# Nanobody substitutions against a putative pre-16S rRNA nuclease

The target is a putative pre-16S rRNA nuclease from unclassified Candidatus Omnitrophota: MRRLGLDIGKVRIGVSISDEEGIIAFPLETLKHVSKDKDISAIRKIVEDRNVGEVIIGLPLDMKGTPGVEARHILDFTEELKKNISQDVKVWDERLSTLQIERDLINHDISRSNRRKNIDKLAAQLILQSYLDSVGRTSDDI

The starting binder is a nanobody of 113 residues: DVQLVESGGGLVQPGGSLRLSCAASESNFSLGVWAWYRQGPGEQRELVAVITQLGSTLYADSVKGRFTISRDNAKNMVYLLMSNLRPEDTAVYYCNRVGSRPWGQGTQVTVSS

The two are predicted to dock like this:
């Protein structure tokens, strides 16, 4: 099935999408945060227009695995999105992907210039791909 | 698709403890973020505790320091250890995977002298 990945930030939402078989994740777009209701409406439109079967939302934690204020907001957003779409919604600990490592390397080595929009949808791609690899690994095991 | 059986509720005095259990019949249990919710009389269902795939936890402010969520991926079980219970903890308690729509019947916790 086709899956949608979300990296929900304070200013922007990174969006990624899989192929129809749910094997490979691609960056799709970056949404500007306007309001919870408008963000959910935009996501629902993508889900409907692209025939998405499942939505995967990243749950950010710090390097120690401690949930911050952002984690609570994302859990609240997940519950509200679930009320507004019929598709299944899953939350994915971002430490299960390379995203936590990539964020730390960026903060340490390179942390500037005009890549803000592309970073968000690339983050959404990494979250989704990590989920797809985990589902594919259970299917491919013998 | 998910079938959820909550248990371990009961009547307990203030300051007491209970351990709730949740059996989930989900083939990909280990891939889920699991949570306990509760619904008091005349209230909406609220999130109480969350545990991620890697064991990180998050708690509602009202229960932090008193409740402990845990999971056993080998048994497809989620637990809630409740300590120092208060009358305001009286509710029906539900487990679920975060983002899932089906609910179990829940388990009643009543804290009363």

The site includes a target helix carrying R72, L75, E79 and K82, a strand from V89 to D93 with D88 just before it, and helical patches around L96 and V135. Numbering runs sequentially along each chain, with no antibody scheme. Every structure and binding effect here is computed, and none is measured. Each candidate carries substitutions in the working design, the best binder so far.

1. Do L54Y, Y59L and R101Y give the target a stronger partner than the starting design? No, a far weaker one is predicted. Before the change, binder L54 rests against target D93, R95 and L96, binder Y59 makes a backbone hydrogen bond to target R72, and binder R101 bonds to the target backbone at K82 and I85 through Q87. The candidate has no reliable pose, so we cannot tell which substitution does the harm.

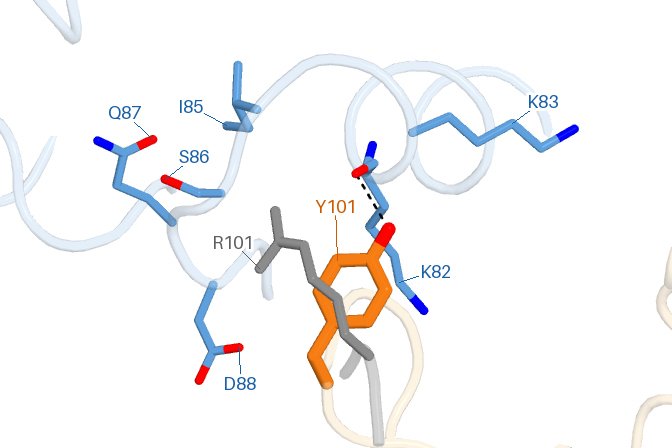
R101Y near target K82, I85 and S86, with the old side chain gray, the new one orange and target residues blue. Each close-up shows one of several predicted models, with close polar atoms joined by dashes; the discussion ignores those that don't recur across predictions.

2. Should the candidate with L31M, V50S and R97Y bind worse than the working design? Yes, it is expected to bind far worse. Binder L31 lies against target W92, S134 and V135, binder V50 grazes target L75, and binder R97 forms a salt bridge with target D88. Tyrosine cannot supply that positive charge, a plausible cost, though no dependable complex emerges to confirm it.

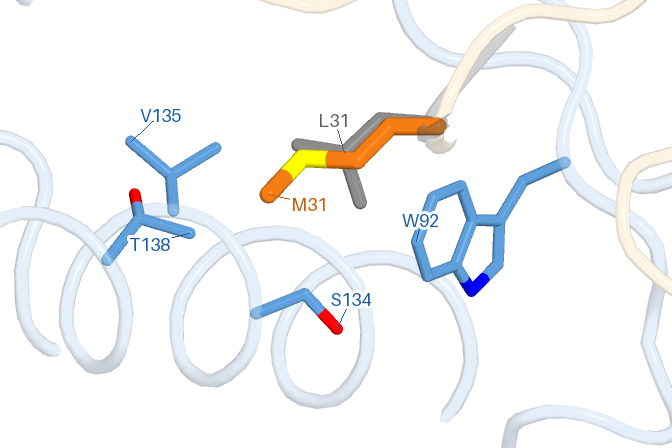
L31M laid onto the earlier design's pose, beside target W92, S134 and V135.

3. Is the nanobody a worse binder after L58A and V98P? Yes, far worse in the prediction. Binder L58 covers target P67, A71, R72 and L75, while binder V98 meets target V91. Alanine removes much of a hydrophobic side chain, and proline constrains the CDR3 backbone. Either might explain why the candidate finds no convincing placement.

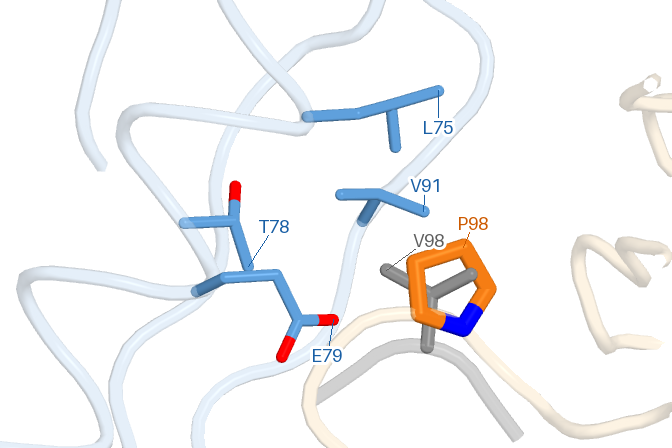
V98P with target L75, T78, E79 and V91.

4. Are N28L, L54K and L58Y tolerated without loss of affinity? No, predicted affinity falls, and the binder sits differently. Its residue 28 moves from the edge of target T138 to target D109. Binder K54 hydrogen-bonds to target S130, and binder Y58 touches target I23 and bonds to target D133. Both positions have left their old patches, so new hydrogen bonds need not mean a better interface.

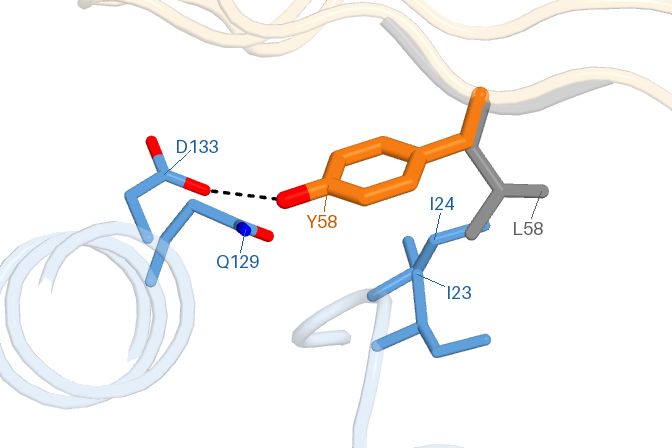
L58Y near target I23 and D133, with the old binder laid onto the new pose.

5. Would L58I and R101N make a stronger partner for the target? Yes, the computed binding is stronger. Binder I58 keeps target P67 and L75 but gives up A71 and R72, and binder N101 only brushes target K82 and S86, without arginine's hydrogen bonds. Elsewhere, binder Y37 gains packing against target E79, while binder Y59 loses its bond to target R72. These changes, mostly losses, do not readily explain the gain. Both substitutions enter the working design.

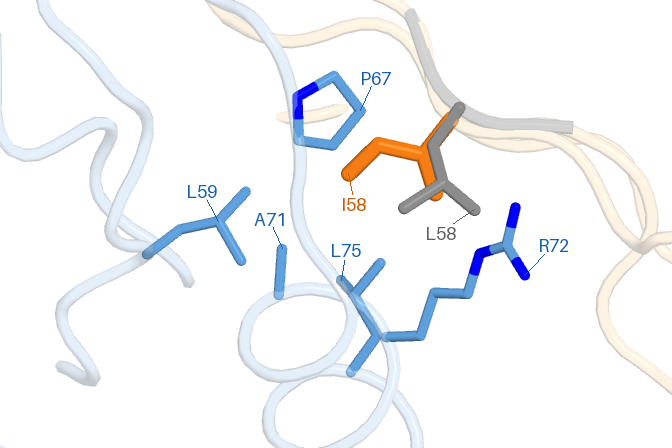
L58I among target P67, A71, R72 and L75.

6. Should we expect poorer binding from N28I and Q53N? Yes, much poorer binding is predicted, with no trustworthy pose. Binder N28 hardly reaches target T138, but binder Q53 hydrogen-bonds to the target backbone at V91 and D93 and lies against target W92 and L96. Asparagine keeps the amide but is one carbon shorter, so it may fall short of the strand.

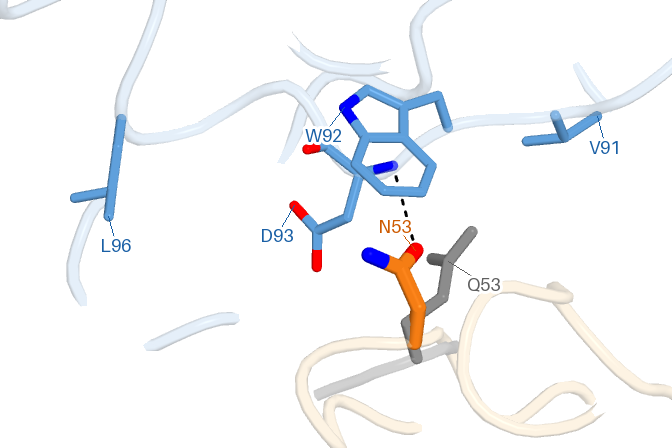
Q53N beside target V91, W92, D93 and L96.

7. Does the working design become a worse binder with L31T, L54Q and R97V? Yes, the modelled binding is far worse. Two leucines that cover target W92 and L96 turn polar, and valine cannot replace arginine's salt bridge to target D88 or its hydrogen bond to the target V89 backbone. Any of these could matter, and the new contacts remain uncertain.

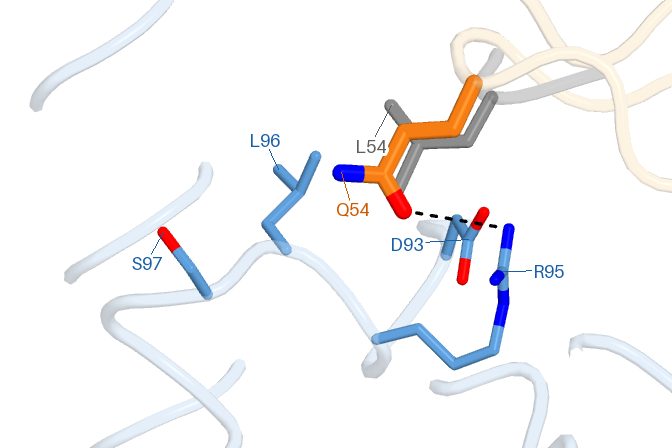
L54Q beside target D93, R95 and L96.

8. Can the binder take R97K and S100D without losing affinity? No, the predicted loss is large. Binder K97 is still positive, but it loses the bridge to target D88 and sits near the positive target K90. Binder D100 loses serine's backbone bond to target K82 and approaches the negative target D88. Repulsion at either position is a reasonable inference, since where a charge lands matters as much as its sign.

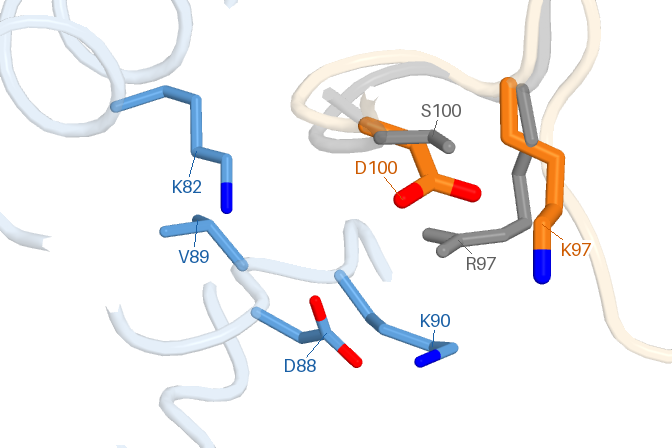
R97K and S100D with target K82, D88, V89 and K90.

9. Does the target gain a stronger partner from G32N, G55D and S100N? Yes, a stronger one is predicted. Binder N32 makes a new, faint contact with target K90, while position 55 still has no steady partner. Binder N100 trades the backbone bond to target K82 for light contact with target K82 and V89. Binder Y59 regains its bond to target R72, and binder V50 leaves target L75. No contact clearly accounts for the result, and all three substitutions are carried forward.

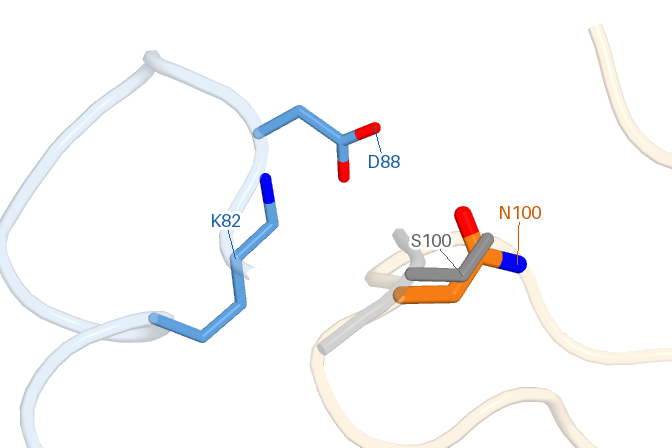
S100N near target K82 and D88.

10. Ought the candidate with L31I, N100D and N101L to bind worse than the working design? Yes, far worse by computation. Binder I31 keeps target V135 but loses W92 and S134, binder D100 has no stable contact, and binder L101 touches target K83 as well as K82. CDR2 gains contacts with target D93, yet its Q53 lets go of target V91 and L96, and its L54 of target R95. A poorer fit around the strand may contribute.

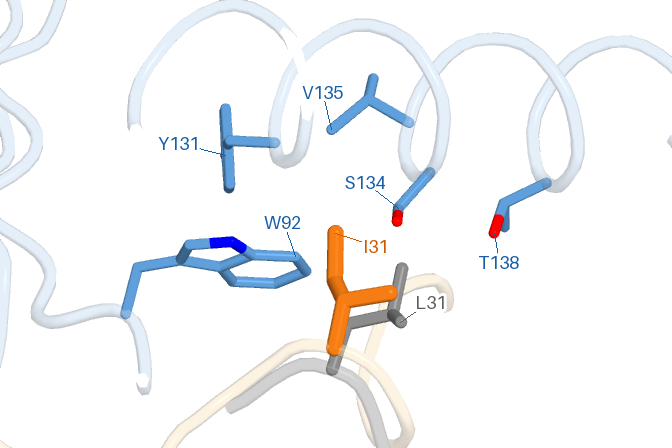
L31I with target W92, S134 and V135.

11. Is binding worse after T57I, G99Q and N101H? Yes, it is predicted to be much worse. Binder T57 skims target P67, binder N101 rests on target K82, and binder G99 lightly touches target T78, E79, K82, D88 and V89. Glutamine may not fit where glycine does, but without a credible pose that remains a guess.

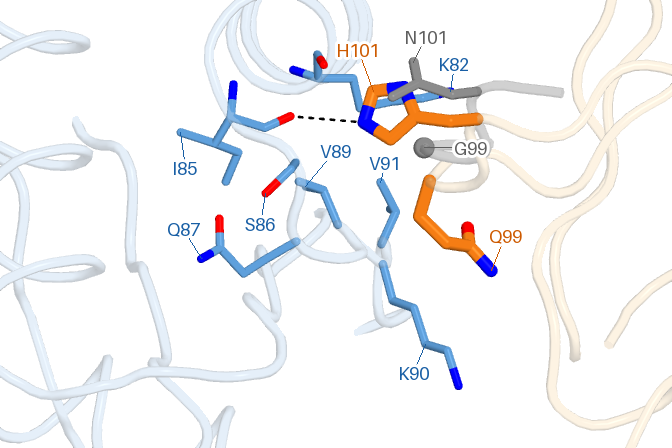
G99Q and N101H near target K82, S86 and V89.

12. Does affinity survive L31Q, T52Y and N101Y? No, computed affinity drops sharply, and the binder's placement is unresolved. Binder T52 both touches and hydrogen-bonds to target D93, where a tyrosine ring may be too bulky. The candidate also puts a polar group at the position facing target W92 and a ring at the one facing target K82, so the cause cannot be isolated.

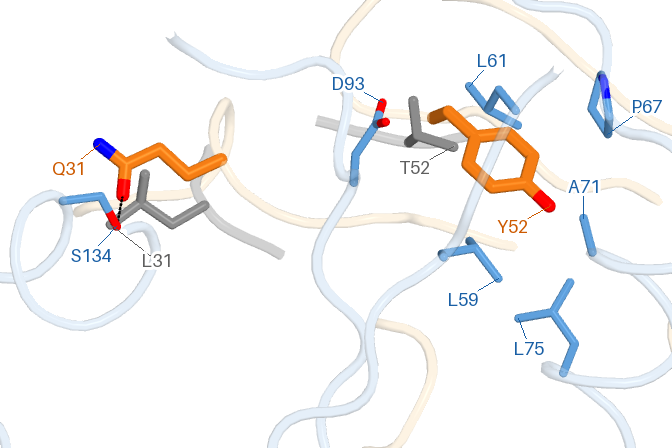
T52Y and L31Q with target P67, L75, D93 and S134.

13. Do N28L, N100S and N101K offer the target a stronger partner? Yes, the modelled binding is stronger. Binder L28 settles against target T138, which asparagine only grazes, and binder S100 recovers its backbone bond to target K82. Binder K101 keeps the contact with target K82 and adds a hydrogen bond to the target I85 backbone, plausibly through lysine's longer reach. All three join the working design. N28L also appears in candidate 4, so a losing combination does not condemn each member.

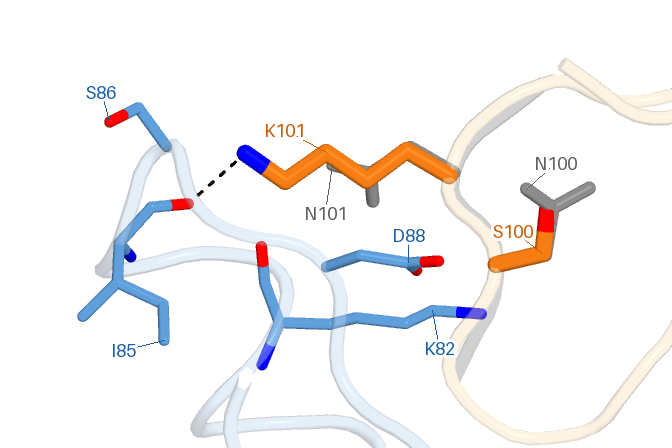
N101K and N100S beside target K82, I85, S86 and D88.

14. Should N32W and Y59V leave the nanobody binding worse? Yes, far worse binding is expected. Binder N32 just reaches target K90, and tryptophan might crowd that spot. Binder Y59 bonds to target R72 through its backbone, which valine could also do, though it may position that backbone differently. No reliable pose settles the matter.

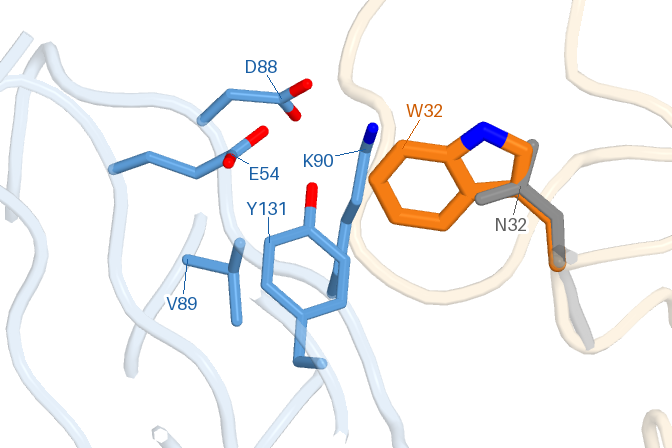
N32W laid onto the earlier design's pose, near target D88, K90 and Y131.

15. Is this a worse binder after Q53R and G99Q? Yes, the prediction is far worse, with no well-defined complex. Arginine replaces the neutral amide that bonds to the target backbone at V91 and D93 with a longer, charged group. Glutamine again adds bulk near target K82 and V89. Either could disturb the fit.

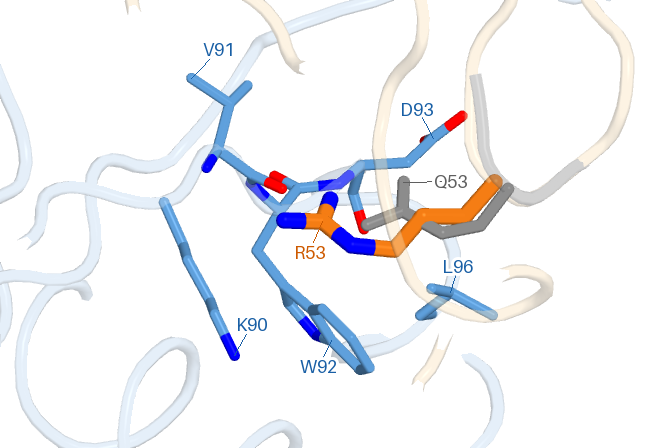
Q53R laid onto the earlier design's pose, beside target V91, W92 and D93.

Candidate 13 is the best design overall and is predicted to bind far better than the start, with a confidently modelled interface. Its net substitutions are N28L, G32N, G55D, L58I and R101K.

Its sequence is: DVQLVESGGGLVQPGGSLRLSCAASESLFSLNVWAWYRQGPGEQRELVAVITQLDSTIYADSVKGRFTISRDNAKNMVYLLMSNLRPEDTAVYYCNRVGSKPWGQGTQVTVSS

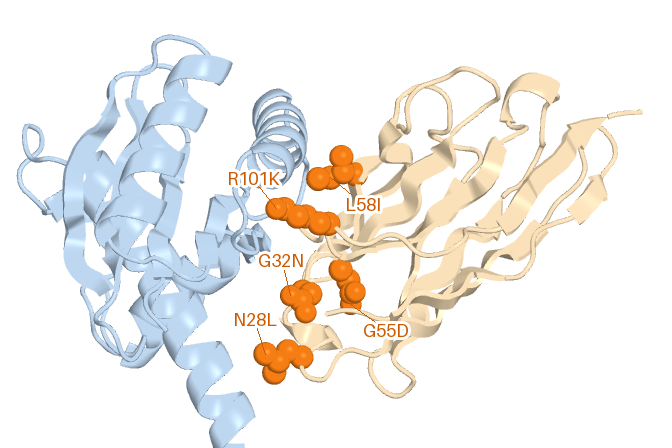
The whole final complex, with the target pale blue, the binder pale orange and side chains that differ from the start as orange spheres.

What, then, does this target want from a binder? The predictions favor precise polar contacts around its strand: binder Q53 to the target backbone, binder T52 to target D93, and binder R97 to target D88. Around these they favor aliphatic side chains, with binder L31 on target W92 and V135, binder V33 and V98 on target V91, binder L54 on target L96, and binder I58 on target P67 and L75. Binder Y37, S56 and D61 add polar contacts to target E79, R95 and R72 respectively, though no candidate tests them.

Binder positions 28, 100 and 101 allow some variety, with leucine, serine and lysine in the best design. The predictions disfavor candidates that replace binder L31, Q53, L54 or R97, add bulk at 52 or 99, or put aspartate at 100 near target D88. Because every candidate changes several residues at once, each of these preferences is an inference from combinations.